# Refining an antibody Fv against a flavodoxin-like protein

The target is a flavodoxin-like domain-containing protein from Chloroflexota: MMNVLVLYQSRNGHTRAAAQAIAQAVQSQRHFASVRSVAEVRSTDVAQADALFIGTWTQGFILFGVKPAGASLWVPALPSLMNKPVGAYCTYRYNPRGSLNKLSDLLMGQGGRIVAQQAFHRDRLDVGMKPFVQSVLDAASGDRL

The starting binder is an antibody Fv: VH: QVQLQESGPGLVKPSETLSLTCTVSGFSISRGFWHWVRQAPGKGLEWLGVINGQGQTFYNTPFTSRLTISVDTSKNQFSLKLSSVTAADTAVYYCARLYKGALDHWGQGTLVTVSS VL: EIVLTQSPDFQSVTPKEKVTITCRASQSVNKFLHWYQQKPDQSPKLLIKHASTLESGIPSRFSGSGSGTDFTLTINSLEAEDAATYYCQQSYRGSYTFGQGTKLEIK

This is the structural model for those sequences.
Amino acid sequence: MMNVLVLYQSRNGHTRAAAQAIAQAVQSQRHFASVRSVAEVRSTDVAQADALFIGTWTQGFILFGVKPAGASLWVPALPSLMNKPVGAYCTYRYNPRGSLNKLSDLLMGQGGRIVAQQAFHRDRLDVGMKPFVQSVLDAASGDRL
Amino acid sequence: QVQLQESGPGLVKPSETLSLTCTVSGFSISRGFWHWVRQAPGKGLEWLGVINGQGQTFYNTPFTSRLTISVDTSKNQFSLKLSSVTAADTAVYYCARLYKGALDHWGQGTLVTVSS
Amino acid sequence: EIVLTQSPDFQSVTPKEKVTITCRASQSVNKFLHWYQQKPDQSPKLLIKHASTLESGIPSRFSGSGSGTDFTLTINSLEAEDAATYYCQQSYRGSYTFGQGTKLEIK
Repeated sequence: MMNVLVLYQSRNGHTRAAAQAIAQAVQSQRHFASVRSVAEVRSTDVAQADALFIGTWTQGFILFGVKPAGASLWVPALPSLMNKPVGAYCTYRYNPRGSLNKLSDLLMGQGGRIVAQQAFHRDRLDVGMKPFVQSVLDAASGDRL
Repeated sequence: QVQLQESGPGLVKPSETLSLTCTVSGFSISRGFWHWVRQAPGKGLEWLGVINGQGQTFYNTPFTSRLTISVDTSKNQFSLKLSSVTAADTAVYYCARLYKGALDHWGQGTLVTVSS
Repeated sequence: EIVLTQSPDFQSVTPKEKVTITCRASQSVNKFLHWYQQKPDQSPKLLIKHASTLESGIPSRFSGSGSGTDFTLTINSLEAEDAATYYCQQSYRGSYTFGQGTKLEIK
């Protein structure tokens, strides 16, 4: 049994929908899941979590970092991730590949241990969901004493 | 140091609701995972359900329609209600803490008899 | 759902003998299997966690082994106080089930 924290940064609701789908997949495996926006997360939420999912959105090639609300801004403002297992995810329309590597690097800088990555097409949130969630839950189960 | 203690009525009439409380001392109930397990006389252990400090629950499948587990963090307690009881619900009821993957602390247990 | 089947259901044993109890899972539980001892009229007591890790305060004559589907609890030189019922329990992926129990009695 685990407490899983699913964090999202979303502009148009697509990443929030992905976060909710992740939480449902976690709950279907009989773990507790809490969904929070990155603006609402508290250090106690992170401390209670056994595993985290942390995700953001992309706009085609918006990985140029043109928005001040990008991951380079909000990731350092998160509480310490306390070396906990993290699944990094994003929602995309075109090509996400560079955004996950950048997000993962930032999350590692905030104390996260990245154990899986998954990009979700915003219209196909189911594709890759089960293996992604399973990889993170398996890693978190292996860390339990 | 960590101690769990069950309390509640030892006799419940058929069709009524069985209600028990577990009081936790030496550890904050807002952390950890809090379980109910029962044992019918002469039988094995049967897991009923779990609650976390935020009030989220999972129930064993046969009990999903009858079982409610709740937490009161101000009293450091969690509780069990089992509705529509029959003689088959006669058992010793245990509360237990899951910590680091195992049920490491158990209450002493309380016998609940379902009888007219 | 994961079913745990213990063997034997019952065993009468002589003090100082080696006792082996098995637990078989219907599907892999990795190392997320735990052993409990229950003496008459007492609550269960955690003996071994994660297949092989001895809980603090448990005598070293108790040991556990296995992973996946096949697990073993061993008592290496049984003592009279070990007369009890023993349960395996799995905690894989947020699921919790107990084996049916193995009762040990002293001859």

The site spans the target's N-terminus (M1 to N3), a loop and strand running from R30 to S34, and a C-terminal stretch including D138, S141, R144 and L145. VH initially covers M1, N3 and F32, while VL reaches M1, H31 and the C-terminal stretch.

Binder residues are labelled VH or VL and numbered sequentially along each chain; unlabelled residues belong to the target. All structures are predictions, and every binding outcome is computed from them rather than measured. Each candidate is made from, and compared with, the baseline, meaning the best design so far.

## 1. VH F33A, VL F32N and VL Y96L

VH F33 lies against M1, M2, N3 and F32, VL F32 rests on S141, and VL Y96 contacts M1 and hydrogen-bonds to its backbone. Predicted affinity decreases. The complex cannot be modelled confidently. Removing aromatic rings may cost packing, but no single replacement can be blamed.

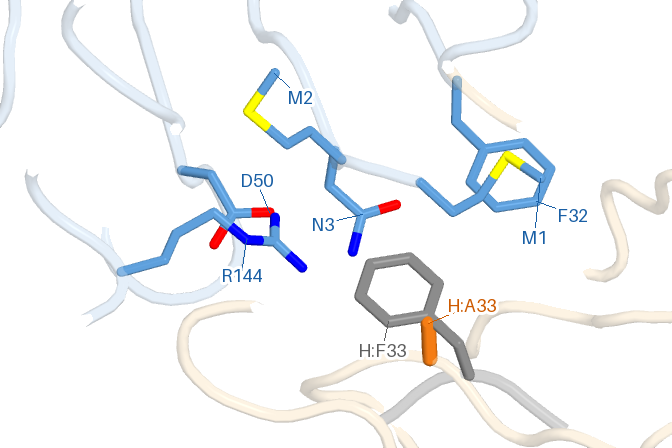
VH F33A near M1, N3 and F32, with the old side chain gray, the new one orange and target residues blue. Throughout, dashed lines are the polar contacts of just the one model drawn; the text goes by what most predictions agree on, which may be fewer bonds.

## 2. VH K100Q

VH K100, in CDR-H3, only grazes R144. Predicted affinity is essentially unchanged, and lysine stays. Glutamine is equally peripheral, suggesting that this charge matters little.

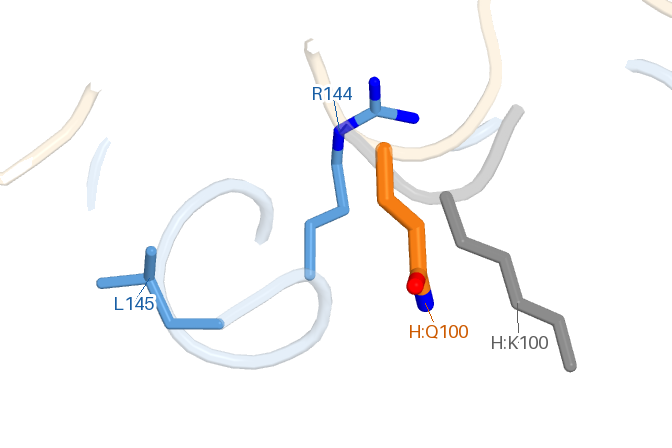
VH K100Q beside R144 and L145.

## 3. VH F33T, VH L98V and VL G94E

VH F33 covers the N-terminus and F32, VH L98 brushes M1, and VL G94 skims M1 and Q29 to H31. The result is a predicted loss. No reliable pose emerges, so reduced nonpolar bulk and lost glycine flexibility remain only possible causes.

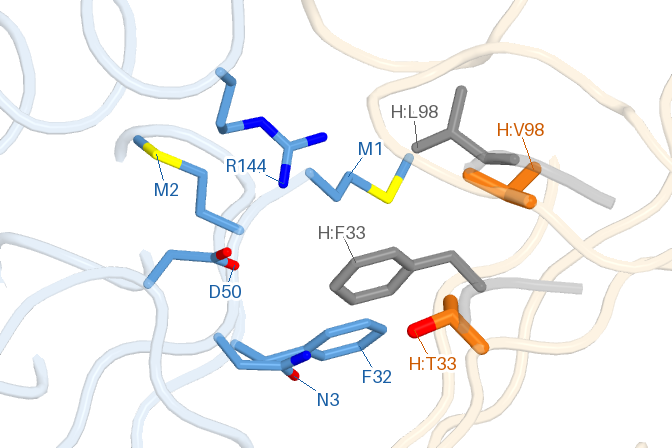
VH F33T and VH L98V with M1, F32 and R144.

## 4. VL Y96L

The CDR-L3 tyrosine that contacts M1 and bonds to its backbone is now replaced alone. Predicted affinity increases, and this candidate becomes the baseline. Leucine makes no consistent target contact, so contacts do not explain the gain. The loss in candidate 1 probably involves its other replacements.

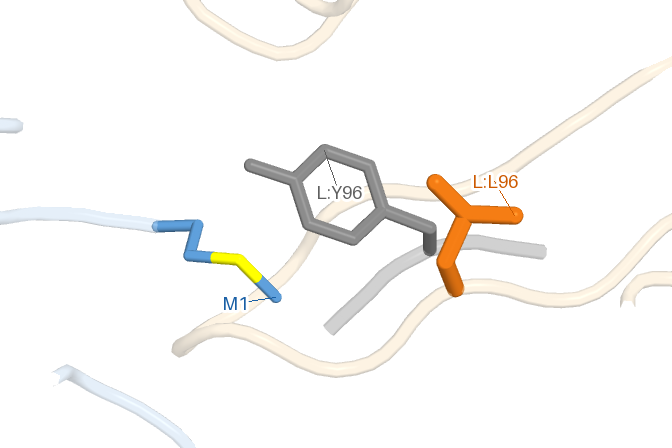
VL Y96L beside M1.

## 5. VH L98E

In the baseline, VH L98 of CDR-H3 has no lasting contact with the target. The candidate is expected to be a stronger binder and is carried forward. Glutamate packs against M1, hydrogen-bonds to its backbone and forms a salt bridge with R144, while VH K100 also settles against R144. An acid appears to suit this spot between a backbone donor and a positive side chain.

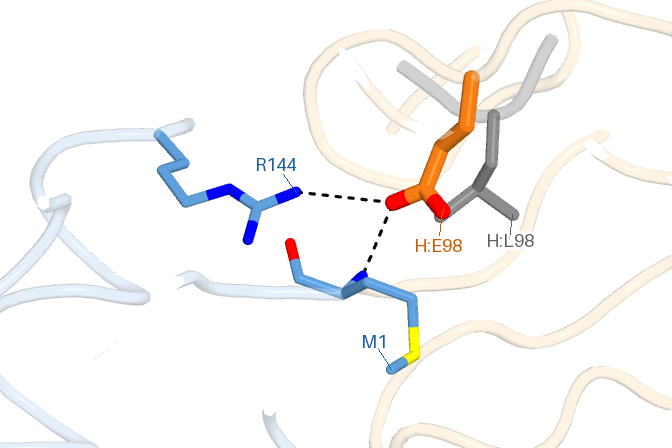
VH L98E with M1 and R144.

## 6. VH Q54L

VH Q54, in CDR-H2, hydrogen-bonds to Q48. Predicted affinity holds steady, so the baseline stands. Leucine gives up the bond and just brushes S34, implying that the bond contributes little.

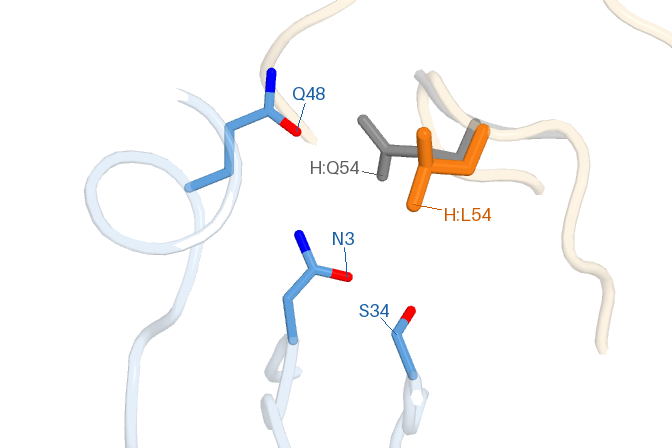
VH Q54L near N3, S34 and Q48.

## 7. VH S30R, VH F33Y and VH F58S

VH S30 scarcely reaches Q48, VH F33 covers M1 to N3 and F32, and VH F58 lies across M1, R30, H31 and F32. Predicted affinity decreases.

Arginine remains marginal. Tyrosine keeps the packing and adds hydrogen bonds to N3 and D50. Serine bonds to R30 but packs only against F32. VH V50 also loses M1, and VL S95 its bond to R30. The new bonds may fail to repay the lost packing, although the replacements' effects cannot be separated.

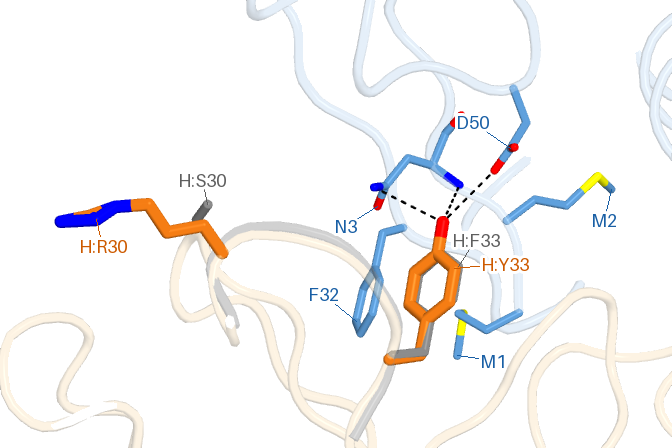
VH F33Y and VH S30R with M1, N3, F32 and D50.

## 8. VH E98V

VH E98 engages M1 and pairs with R144. This replacement brings a predicted loss. Valine holds neither partner, and the bond from VL S95 to R30 disappears. Since both leucine and valine trail glutamate, the carboxylate is probably what matters.

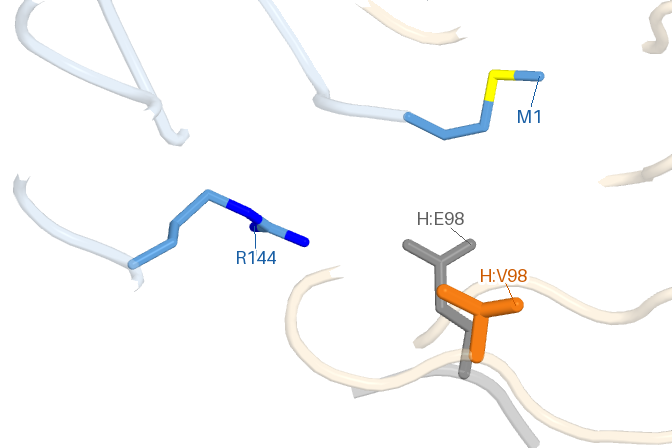
VH E98V with M1 and R144.

## 9. VH Y59V

VH Y59, in CDR-H2, bonds to R30 through its own backbone. Predicted affinity is about the same, and tyrosine is retained. Valine meets R30 only lightly, so neither the ring nor that bond seems essential.

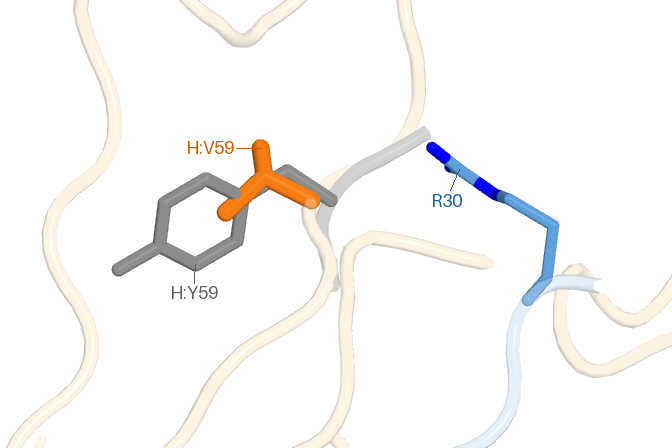
VH Y59V beside R30.

## 10. VL G94T

VL G94, in CDR-L3, shares a backbone-to-backbone hydrogen bond with Q29. The candidate is expected to be a weaker binder. Threonine instead presses against M1 and R30 and bonds to the R30 backbone, while VH Y59 loses its bond to R30. Despite its new contacts, the branched side chain may disturb a fit that glycine allows.

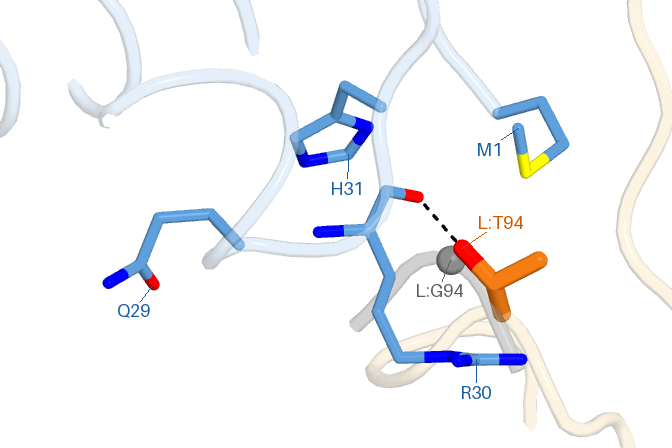
VL G94T among M1, Q29, R30 and H31.

## 11. VH N52P

VH N52 hydrogen-bonds to N3 and leans on F32. Predicted affinity decreases sharply. The model finds no trustworthy placement for the binder. Proline lacks the side-chain amide and restricts the backbone, so it may both remove the bond and distort CDR-H2.

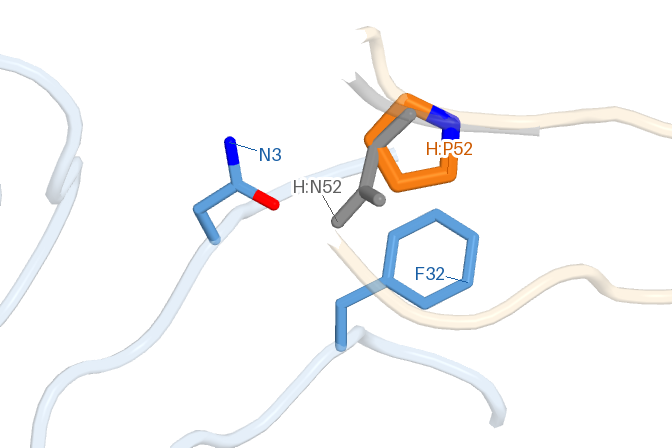
VH N52P laid onto the baseline pose, with N3 and F32.

## 12. VH V50Y, VH Q54N and VH Q56N

VH V50 sits against M1 and F32, VH Q54 bonds to Q48, and VH Q56 contacts F32 and bonds to the A33 backbone. A large predicted loss follows. The pose is uncertain, but tyrosine may crowd the interface, or the shorter VH N56 may fall short of A33. Neither replacement is tested alone.

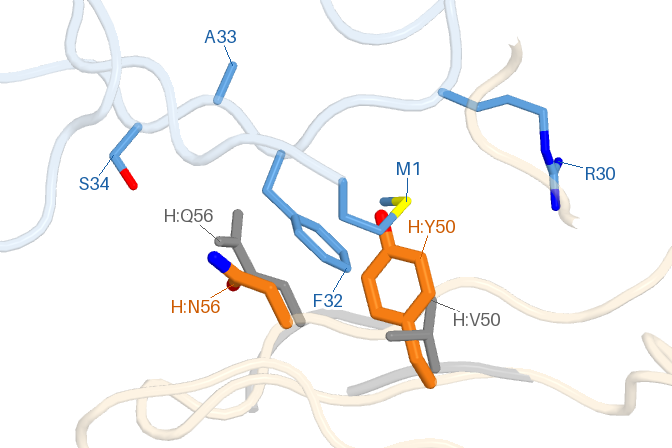
VH Q56N and VH V50Y laid onto the baseline pose, with M1, F32 and A33.

## 13. VL R93T

In the baseline, VL R93 of CDR-L3 hydrogen-bonds to Q29. Predicted affinity hardly moves, and arginine stays. Threonine only grazes Q29 and H31, VL G94 gains a backbone bond with R30, and VH V50 loses M1. These changes may offset one another.

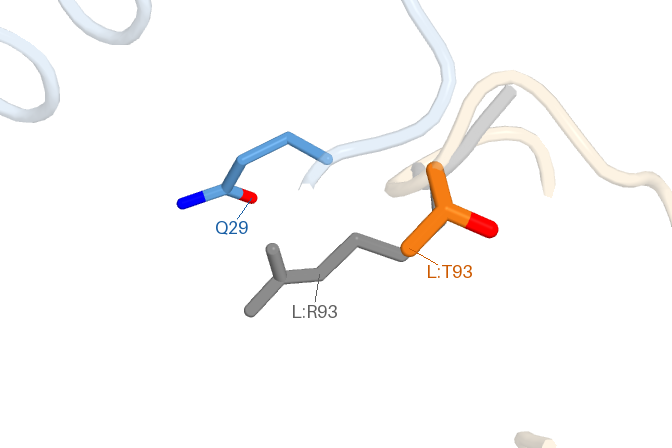
VL R93T beside Q29.

## 14. VH F33D

The ring of VH F33, in CDR-H1, spans M1, M2, N3 and F32. Predicted affinity decreases. Aspartate offers only a hydrogen bond to N3, and VH E98 stops packing against M1. A small charged group apparently cannot substitute for the nonpolar surface.

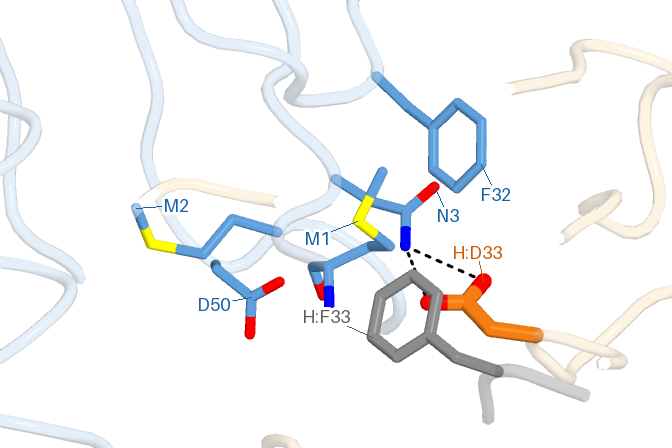
VH F33D with M1, M2, N3 and F32.

## 15. VH F33R

The same ring over the N-terminus and F32 now gives way to arginine. The candidate is expected to be a much weaker binder.

Arginine contacts M1 and F32, bonds to the M1 backbone and pairs with D50, but lies close to the like-charged R144. VH E98 loses its bond and packing with M1, and VH Y59 its bond to R30, although VH W47 gains M1 and VL G94 bonds to R30. Repulsion and the disruption of VH E98 probably outweigh the new salt bridge.

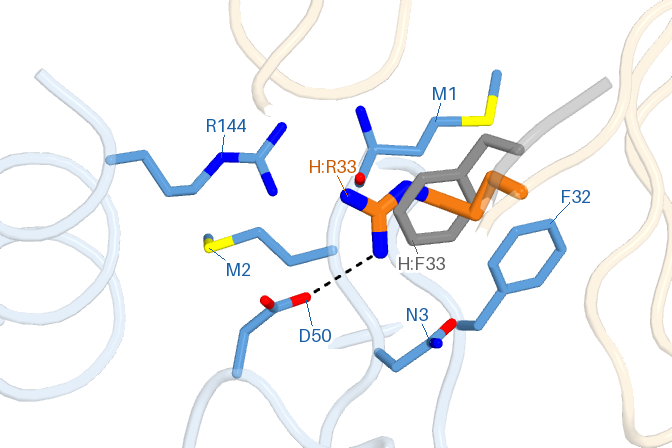
VH F33R with M1, F32, D50 and R144.

## 16. VH F33I, VH G101D and VL S95T

VH F33 covers M1 to N3 and F32, VH G101 scarcely meets R144, and VL S95 rests against and bonds to R30. The result is a predicted gain, and all three replacements are kept.

Isoleucine retains M1 and F32, aspartate packs against R144 in a salt bridge, and threonine only brushes R30. Elsewhere, VL H50 gains contact with R144, VL R93 pairs with D138, and the VL G94 backbone bonds to R30. Added charge pairing with preserved nonpolar packing is a plausible explanation, but no replacement can be credited individually.

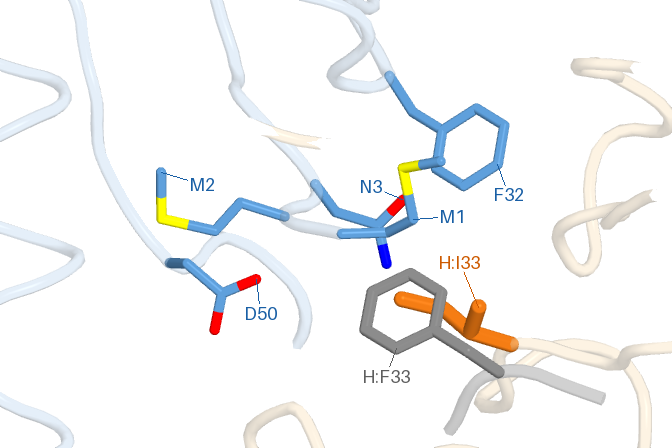
VH F33I with M1, N3 and F32.

## The resulting design

Candidate 16 is the best overall, with a large predicted gain over the start. It carries VH F33I, VH L98E, VH G101D, VL S95T and VL Y96L.

Its sequences are: VH: QVQLQESGPGLVKPSETLSLTCTVSGFSISRGIWHWVRQAPGKGLEWLGVINGQGQTFYNTPFTSRLTISVDTSKNQFSLKLSSVTAADTAVYYCAREYKDALDHWGQGTLVTVSS VL: EIVLTQSPDFQSVTPKEKVTITCRASQSVNKFLHWYQQKPDQSPKLLIKHASTLESGIPSRFSGSGSGTDFTLTINSLEAEDAATYYCQQSYRGTLTFGQGTKLEIK

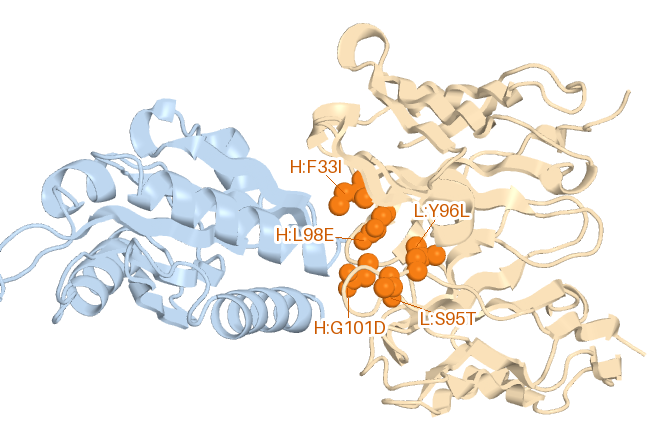
The whole final complex, with the target pale blue, the binder pale orange and side chains that differ from the start as orange spheres.

## What this target wants from a binder

The predictions favor nonpolar cover for M1 and F32, supplied by VH I33, VH V50 and VH F58, with VH W47 also on M1. VH position 33 appears to need a sizeable hydrophobic side chain: phenylalanine or, alongside its accompanying replacements, isoleucine. Nearby, the amides of VH N52 and VH Q56 bond to N3 and the A33 backbone.

They also favor acidic residues in CDR-H3. VH E98, which holds M1, has the clearest support, while VH D101 supplies the final salt bridge to R144. Leucine is preferred over tyrosine at VL position 96, and glycine over threonine at VL position 94. VH positions 54, 59 and 100 and VL position 93 each tolerate the replacement tried alone.

The predictions argue against either charge at VH position 33, aliphatic residues at VH position 98 and proline at VH position 52. Serine at VH position 58 and tyrosine at VH position 50 are suspect too, though seen only in combinations. New hydrogen bonds or salt bridges do not assure a predicted gain when they disturb the packing around M1 and F32.